Our target was YbeY, an endoribonuclease from the Patescibacteria group, and our binder was a nanobody of 115 residues.

Target sequence: MINVLNSTKIKNPIANKKLQEIKDAILGKRYELSVVLVDNKTSKKLNIENRKKDKPANVLSFPLDEKAGEIFLDLETKKESEEFEMSYKKYLTFLFIHGCLHLKGYDHGAEMEKLEDKFIKKFFN

Starting nanobody: QLQLVESGGGLVQAGGSMRLSCAASRNIGGYLMGWHRQAPGKQRELVAKIYGTSTTYADSVKGRFTISRDNTKNTVYLQMNSLKVEDTAVYYCAARYPGWEDDYWGQGTQVTVSS

Backbone model:
């Protein structure tokens, strides 16, 4: 099950059904995921409090249980998407995949990069 | 786990040229690659960045510096022409994967431009 809360006035370009499909593929259908859509101010506050970094985070993942977790997704990432020659929707999808892979237990490195490439191709032509 | 090693720095006279190289420990084809520099007493600043075929340069180096990459060699280059004393700095290679918050950084290479 996925629960999506948009705490901003910015429209989420990704349908909840698509987020559910991605979550199910990476974390499994029985994993309970809370997704909170945030702005730069909130993501920066969370990044300071949780990682001691004084800058916005584009995505943060928090495991709550073996089969439950929370993702904070920063909707103010359009400029970042342009740096990678990605559409805004594609980049947000990429960030969400990234967050799910962290909850699955992956860490930054070549294996996670390969999986991110696999899932973006699967869910975004 | 991506390691970046800069080389090619050194002493050069003003008006001269120098080419920096950044060797990566694995494939960089999906990365935003960049060169930054830090002069004594100043903050680190972006010099140039490249993603795919798109390049961006700091105003202070436009027309004089060229960033390029060879993905088959996992290497990024910075060609520096018409060097000025104010180009004196430690030059750092950086890499960022899409969606990733932090860059990988090299250890830096000193460039010293003498008048």
């Amino acid at each position: 099950m996925i629960n999506v809360l948009n705490s901003t006035k910015i429209k989420n370009p990704i349908a909840n059904k698509k987020l559910q499909e991605i979550k199910d593929a990476i974390l499994g259908k029985r994993y309970e995921l809370s997704v909170v859509l945030v702005d730069n101010k909130t993501s920066k506050k969370l990044n300071i409090e949780n990682r001691k970094k004084d800058k916005p985070a584009n995505v943060l993942s928090f495991p709550l249980d073996e089969k439950a977790g929370e993702i904070f997704l920063d909707l103010e990432t359009k400029k970042e998407s342009e740096e990678f020659e990605m559409s805004y929707k594609k980049y947000l999808t990429f960030l969400f995949i990234h967050g799910c892979l962290h909850l699955k237990g992956y860490d930054h490195g070549a294996e996670m990069e390969k999986l991110e490439d696999k899932f973006i191709k699967k869910f975004f032509n | 786990q991506l390691q970046l090693v800069e080389s090619g720095g050194g002493l050069v006279q003003a008006g001269g040229s120098m080419r920096l190289s950044c060797a990566a420990s694995r494939n960089i084809g999906g990365y935003l690659m960049g060169w930054h520099r830090q002069a004594p007493g100043k903050q680190r600043e972006l010099v140039a960045k490249i993603y795919g075929t798109s390049t961006t340069y700091a105003d202070s180096v436009k027309g004089r510096f060229t960033i390029s990459r060879d993905n088959t060699k996992n290497t990024v280059y910075l060609q520096m022409n018409s060097l000025k004393v104010e180009d004196t700095a430690v030059y750092y290679c950086a890499a960022r994967y899409p969606g990733w918050e932090d860059d990988y950084w090299g250890q830096g290479t000193q460039v010293t431009v003498s008048s």

The site on the target had an acidic stretch, where Glu82, Glu83 and Glu85 flanked Phe84, and a hydrophobic patch around Tyr91 and Phe94. It also took in His98, His102, His108 and Glu113, and a basic edge formed by Arg51, Lys53 and Lys55. The nanobody's CDR2 faced the acidic stretch, CDR1 reached Glu113 and Phe84, and CDR3 ran from the hydrophobic patch to the basic edge.

All structures and outcomes here came from a predictive model, not from measurement, and real binding may differ. Each mutant was built on the best design so far, which we call the baseline. Edited residues always belonged to the nanobody, and numbering is sequential along each chain, not by an antibody scheme.

## Mutant 1

We began with Arg26→Pro + Gly99→Ala. Arg26 had a salt bridge to the target's Glu113, and the Gly99 backbone hydrogen-bonded to its Asn58 and Tyr91. The pair was predicted to be tolerated, and the baseline stayed. Pro26 made no lasting contact, while Ala99 lost the Tyr91 bond but rested against target Phe94 and His98. Gains and losses may have cancelled.

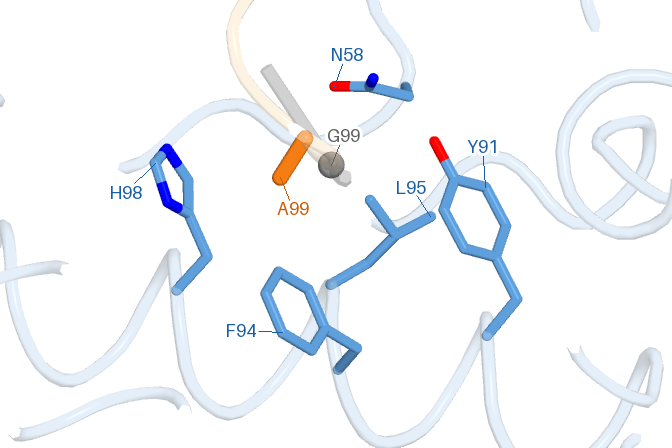
Gly99→Ala near target Asn58, Tyr91, Phe94 and His98, with the old residue gray, the new one orange and the target blue. In every panel, a dashed line is a polar contact in that particular model; the text counts only contacts that most of the models share.

## Mutant 2

Next came Arg26→Gln + Arg96→Tyr, replacing the arginine paired with target Glu113 and another lying against target Phe84. Predicted binding was reduced, so neither edit was kept. Gln26 found no steady partner, Tyr96 only grazed Phe84, and the nanobody's Tyr31 let go of Glu113. Since losing Arg26 had been tolerated before, position 96 was the likelier cause.

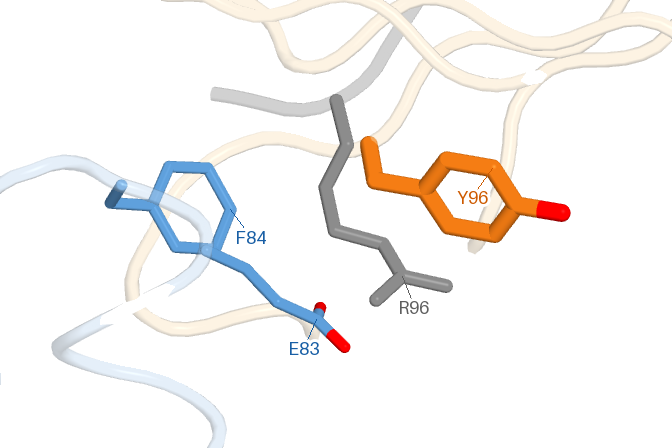
Arg96→Tyr beside target Glu83 and Phe84.

## Mutant 3

Arg26→Lys + Leu32→Val changed the partner of target Glu113 again and shortened a leucine touching target Glu83 and Phe84. This mutant was predicted to bind worse and was dropped. The model could not place it reliably, leaving no contacts to explain why.

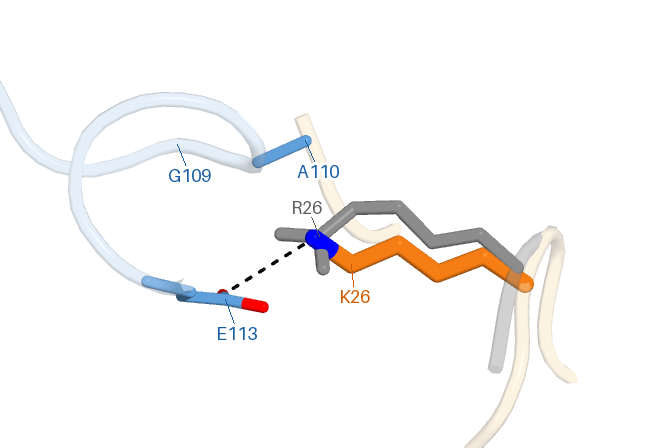
Arg26→Lys with target Gly109, Ala110 and Glu113.

## Mutant 4

Consider Tyr97→Phe + Tyr104→Val. Tyr97 lay against target Phe94 and Glu113, hydrogen-bonding to the latter's backbone, while Tyr104 just brushed target Gly109. Predicted binding was essentially unchanged, and the baseline stood. Phe97 kept the packing and reached target Glu116, and Val104 had no stable contact. At position 97, the ring seemed to matter more than the hydroxyl.

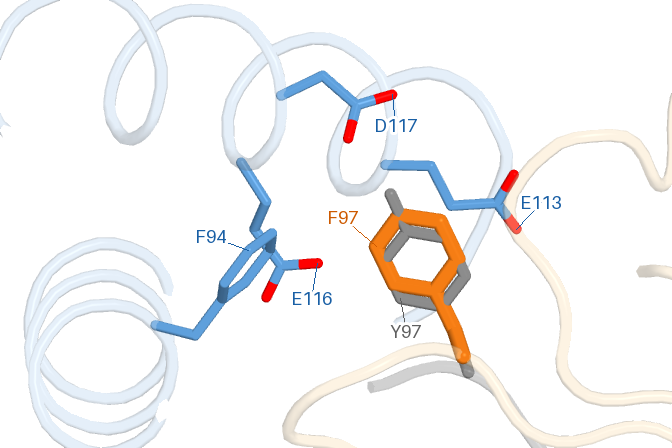
Tyr97→Phe among target Phe94, Glu113 and Glu116.

## Mutant 5

Tyr51→Asn + Pro98→Ala altered two neighbours of target Phe84. The tyrosine also touched the target's Glu85, and the proline its Met86 and Phe94. By the model, the result was less likely to bind, and it was set aside. Asn51 exchanged packing for a hydrogen bond to the target's Glu83 backbone, and Ala98 missed Met86. Thinner hydrophobic cover from either edit could explain this.

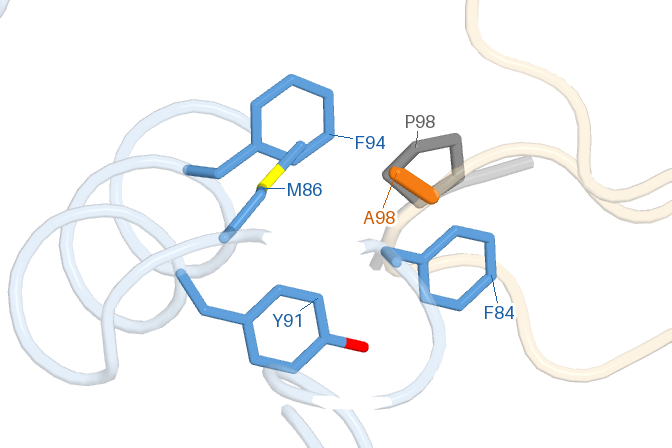
Pro98→Ala with target Phe84, Met86 and Phe94.

## Mutant 6

With Arg96→Leu + Tyr97→Ile, branched aliphatic side chains replaced the arginine on target Phe84 and the ring on target Phe94 and Glu113. The change was predicted to be severely damaging and was discarded. No reliable pose emerged, so we could not tell whether the lost charge, the lost ring or both were responsible.

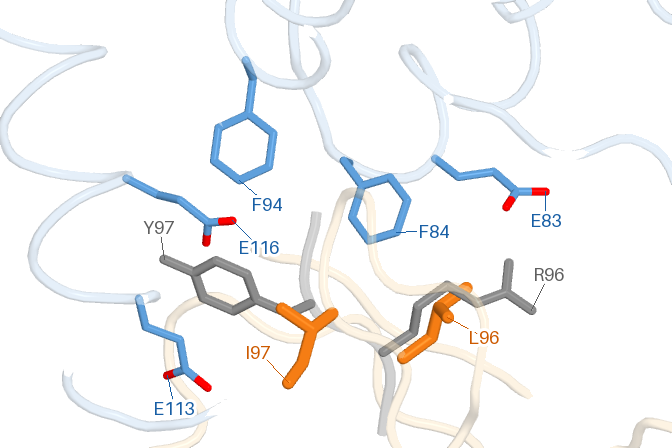
Arg96→Leu + Tyr97→Ile near target Glu83, Phe84, Phe94 and Glu113.

## Mutant 7

Then came Thr53→Ile + Asp102→Glu. Thr53 scarcely reached target Glu85, whereas Asp102 formed salt bridges with target Lys53 and Lys55. Predicted binding held about level, leaving the baseline in place. Ile53 remained peripheral and Glu102 kept both bridges, suggesting that either acid could serve the flexible lysines.

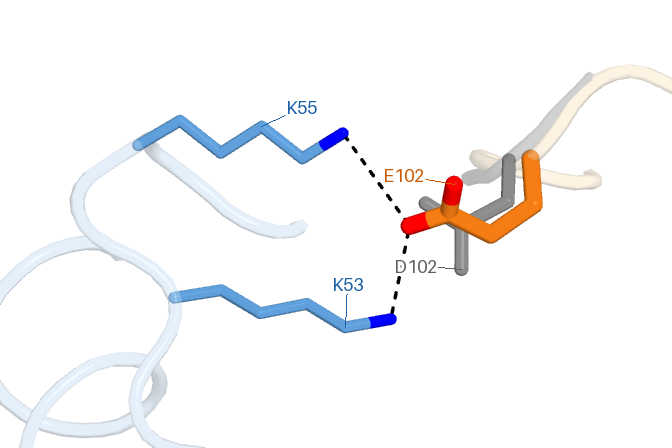
Asp102→Glu beside target Lys53 and Lys55.

## Mutant 8

Leu32→Ile + Trp100→Glu reshaped the side chain on target Glu83 and Phe84, and replaced a tryptophan that leaned on and hydrogen-bonded to target His108. The pair was predicted to improve binding and became the baseline. Ile32 kept the leucine's contacts. Glu100 sat against target His98 and His108, hydrogen-bonding to His98, and the nanobody's Tyr51 gained a bond to the Phe84 backbone. A carboxylate can accept hydrogen bonds from histidines, which plausibly helped, although neither edit was tested alone.

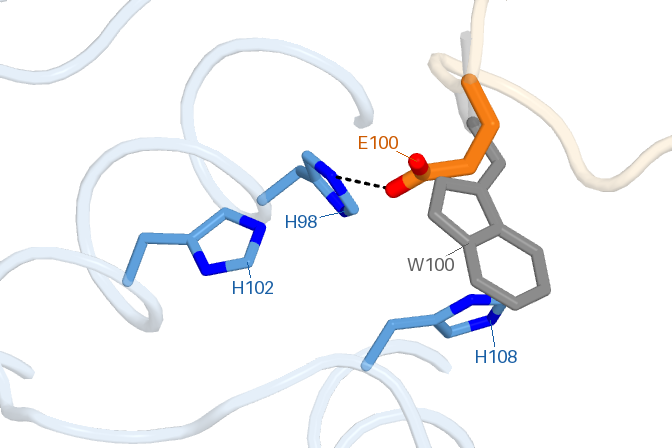
Trp100→Glu among target His98, His102 and His108.

## Mutant 9

On that background we had Ile32→Thr + Ser54→Arg. Ile32 rested on target Glu83 and Phe84, and Ser54 hydrogen-bonded to target Glu85. The edits were predicted to impair binding and were not retained. Arg54 made a salt bridge with Glu85 and a bond to the target's Glu82 backbone, but Thr32 hardly touched its partners, and the nanobody's Lys49 and Arg96 lost salt bridges to Glu83. Those losses may have outweighed the gains.

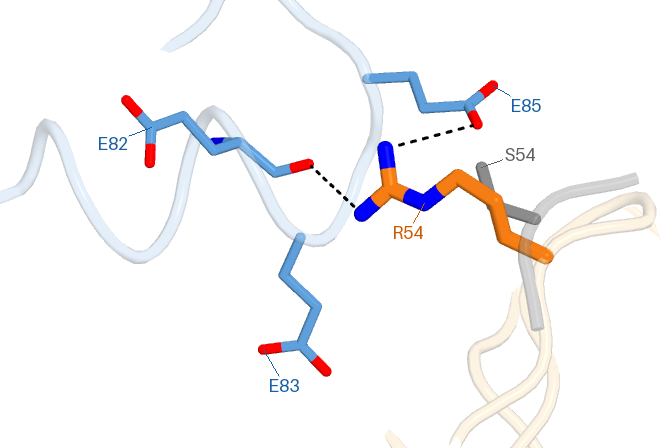
Ser54→Arg with target Glu82, Glu83 and Glu85.

## Mutant 10

Ile32→Thr + Thr56→Asp repeated the edit beside target Glu83 and Phe84, now with one at a position lacking steady contact. Predicted binding fell, and the baseline held. Asp56 stayed unengaged, while Thr32 bonded to the Glu83 backbone but left Phe84. Again the nanobody's Lys49 lost its bridge to Glu83, hinting that hydrophobic bulk at 32 supported this region.

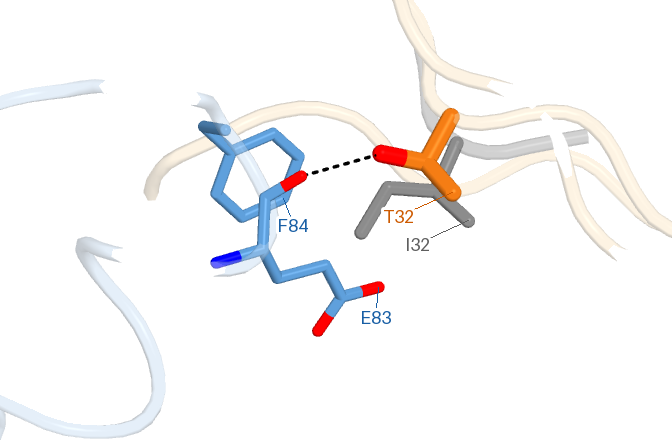
Ile32→Thr beside target Glu83 and Phe84.

## Mutant 11

What about Tyr51→Lys + Tyr104→Glu? Tyr51 covered target Phe84 and Glu85, and Tyr104 by now touched and hydrogen-bonded to target His108. The swap was predicted to be tolerated, though it was not adopted. Lys51 made only glancing contacts and Glu104 none that lasted. The contacts did not explain why this cost so little.

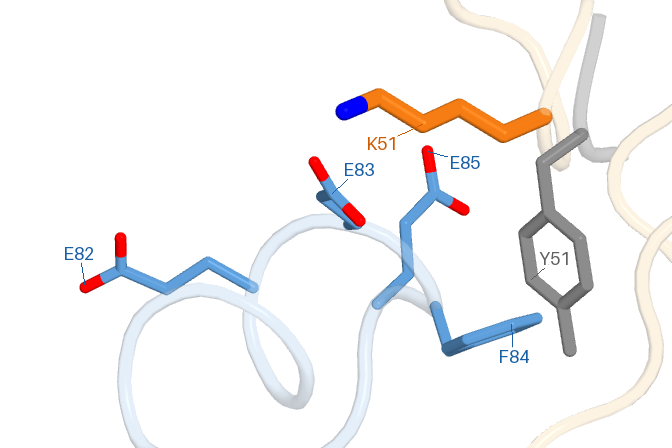
Tyr51→Lys near target Glu83, Phe84 and Glu85.

## Mutant 12

Pro98→Ile + Asp102→Gly removed the proline on target Phe84 and Phe94 and the acid paired with target Lys53 and Lys55. This mutant was far less likely to bind, by the model, and went no further. Its pose was too uncertain to read. Losing a proline and adding a glycine might have loosened CDR3, and the missing charge might also have counted.

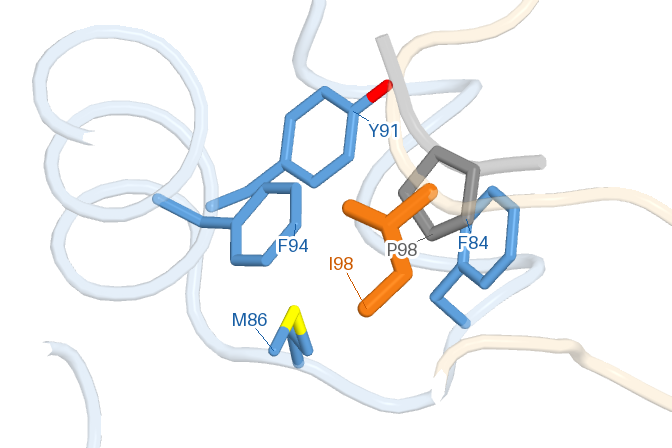
Pro98→Ile among target Phe84, Tyr91 and Phe94.

## Mutant 13

Now take Tyr31→Phe + Glu101→Gln. Tyr31 touched target His108 and hydrogen-bonded to target Glu113. Glu101 had salt bridges to the target's Arg51 and Lys53, plus hydrogen bonds to its Asn47 and Lys55. The mutant was predicted to bind better, and both edits entered the baseline. Phe31 kept its packing without the hydrogen bond. Gln101 gave up the bridges, kept the hydrogen bonds and met target Ala57. The contacts offered no clear explanation, though a neutral amide may have been cheaper to bury than a charge.

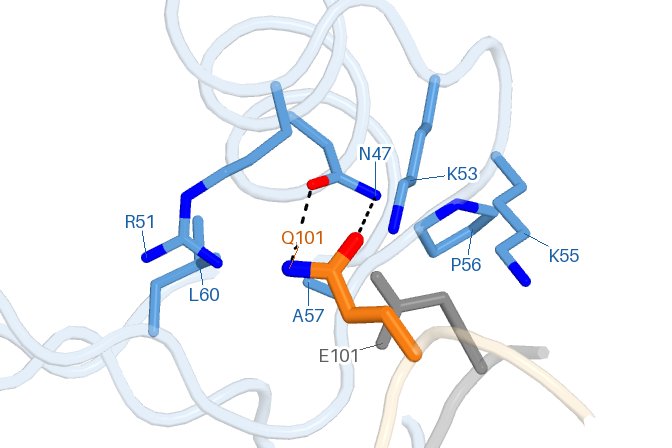
Glu101→Gln with target Asn47, Arg51, Lys53, Lys55 and Ala57.

## Mutant 14

Gly52→Asn + Ser54→Arg returned us to CDR2, where the glycine had no regular partner and the serine hydrogen-bonded to target Glu85. The combination was predicted to be advantageous and was carried forward. Asn52 hydrogen-bonded to Glu85, while Arg54 formed a salt bridge with it and bonded to the target backbone at Glu82 and Glu83. Farther off, the nanobody's Gln101 traded its bond to target Asn47 for bonds to Asn58 and the Val59 backbone. Hydrogen-bond donors and positive charge probably suited the acidic stretch, which made Thr32 the likelier problem in mutant 9.

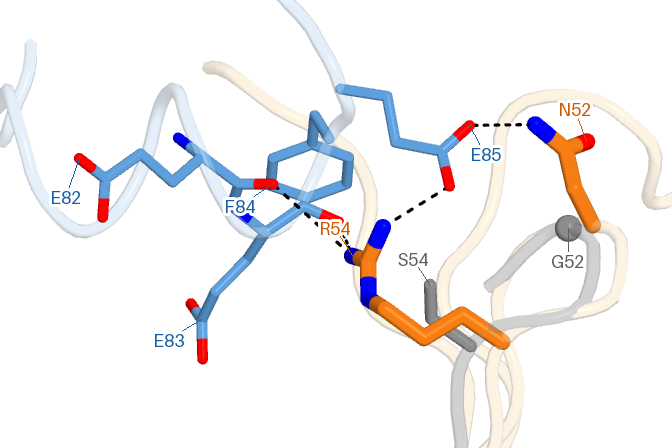
Gly52→Asn + Ser54→Arg beside target Glu82, Glu83 and Glu85.

## Mutant 15

Pro98→Phe + Gln101→Tyr put aromatic rings into CDR3. Pro98 nestled against target Phe84, Tyr91 and Phe94, and Gln101 against target Arg51, Ala57 and Leu60. Predicted binding dropped sharply, so the baseline remained. Both rings made broad contact, but Tyr101 lacked the bond to target Asn58, and the nanobody's Tyr97 came off Phe94. The added bulk may have disturbed a close fit.

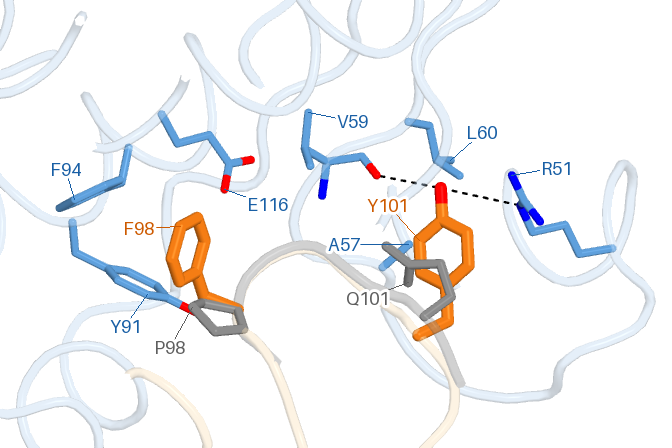
Pro98→Phe + Gln101→Tyr with target Arg51, Val59, Tyr91 and Phe94.

## Mutant 16

In Tyr51→Phe + Gly99→Pro, the old tyrosine hydrogen-bonded to the target's Phe84 backbone, and the glycine's backbone to target His98. The mutant was predicted to bind much worse and was rejected. Both bonds disappeared, although Phe51 kept its packing and Pro99 met target Phe94, Leu95 and His98. Position 51 had already accepted lysine, so suspicion fell on proline, which restricts the backbone and has no amide hydrogen.

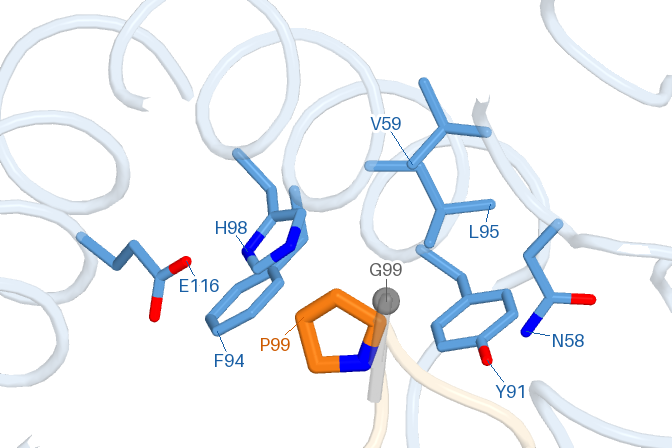
Gly99→Pro among target Phe94, Leu95 and His98.

## Mutant 17

Next was Glu100→Tyr + Gln101→Glu. Glu100 hydrogen-bonded to target His98 and His102, and Gln101 to target Lys55, Asn58 and Val59. The edits were predicted to impair binding greatly, and neither was kept. Tyr100 reached the target's Gly109 backbone but made neither histidine bond, while Glu101 switched to target Asn47 and Arg51. A restored salt bridge to Arg51 apparently could not make up for the lost hydrogen bonds.

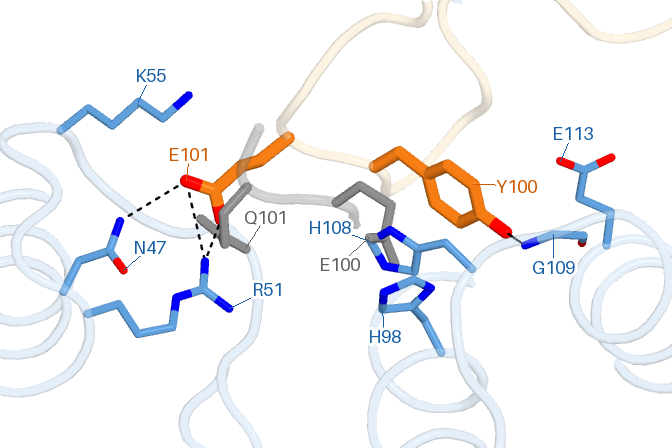
Glu100→Tyr + Gln101→Glu near target Asn47, Arg51, His98 and Gly109.

## Mutant 18

Gly99→Tyr + Gln101→Trp enlarged the glycine bonded to target His98 and the glutamine bonded to target Lys55, Asn58 and Val59. By the model, binding became far less likely, and the baseline stayed. Tyr99 spread over target Phe94, His98, His108 and Glu116. Trp101 lay against target Lys55, Pro56 and Glu80 without the glutamine's hydrogen bonds, and CDR1 lost contacts too. The nanobody probably shifted to make room.

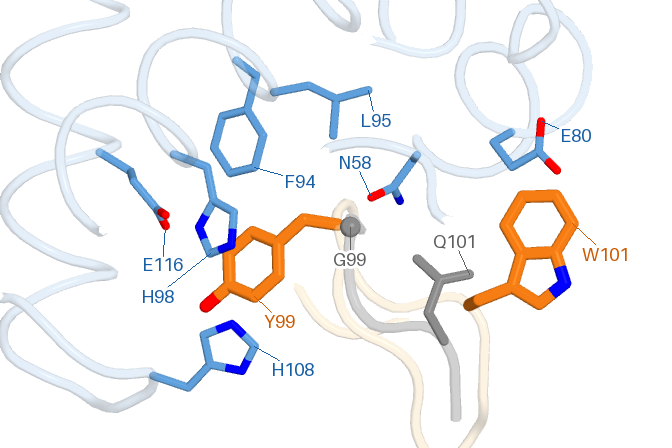
Gly99→Tyr + Gln101→Trp near target Asn58, Glu80, Phe94 and His98, with the old binder laid onto the new pose.

## Mutant 19

Phe31→Tyr + Tyr51→Phe added a hydroxyl to the ring on target His108 and Glu113, and removed the one bonded to the target's Phe84 backbone. Predicted binding was about the same, so the baseline was retained. Tyr31 regained its bond to Glu113, while Phe51 lost its bond but stayed packed. Either the effects offset each other or neither hydroxyl mattered much, which would point to Gln101 as the useful edit in mutant 13.

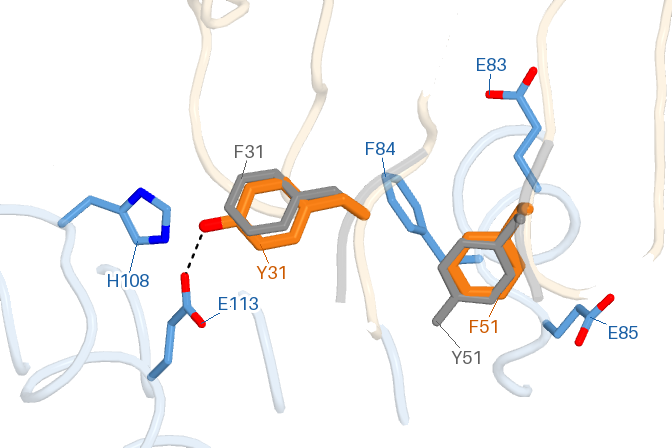
Phe31→Tyr + Tyr51→Phe with target Phe84, Glu85, His108 and Glu113.

## What the predictions favored

The best design was mutant 14, predicted to bind far better than the start, with a confidently modelled interface. It carried Tyr31→Phe + Leu32→Ile + Gly52→Asn + Ser54→Arg + Trp100→Glu + Glu101→Gln.

Final nanobody: QLQLVESGGGLVQAGGSMRLSCAASRNIGGFIMGWHRQAPGKQRELVAKIYNTRTTYADSVKGRFTISRDNTKNTVYLQMNSLKVEDTAVYYCAARYPGEQDDYWGQGTQVTVSS

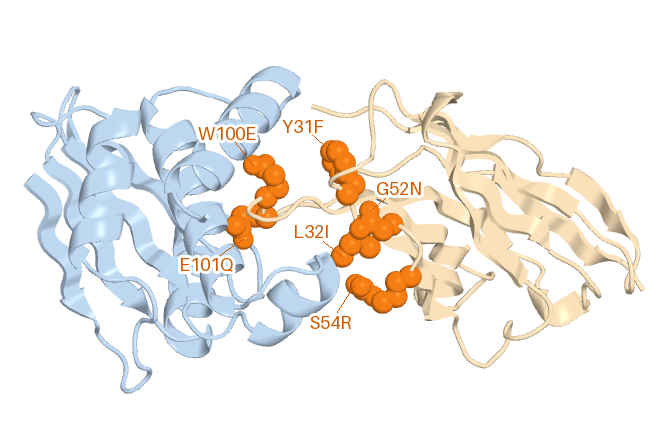
The whole final complex, with the target pale blue, the nanobody pale orange and side chains that differ from the start as orange spheres.

So what did this target want? Edits always came in pairs, so preferences at single positions remained inferences. Along the target's acidic stretch, the predictions favored donors and positive charges, supplied by the nanobody's Lys49, Asn52, Arg54 and Arg96, with isoleucine or leucine at 32 covering target Phe84. Either tyrosine or phenylalanine served at nanobody positions 31 and 97, while 26, 51, 53 and 104 each accepted a quite different residue in at least one mutant.

CDR3 carried the heart of the interface. There the predictions favored Pro98 against the target's aromatic rings, glycine or alanine at 99, Glu100 among its histidines, a neutral Gln101 hydrogen-bonding to its Asn58 and Val59, and an acid at 102 facing its lysines. They argued against threonine or valine at 32, against replacing Arg96 or Pro98, against proline at 99, and against adding large rings from 98 to 101, where extra contact repeatedly came with much poorer predicted binding.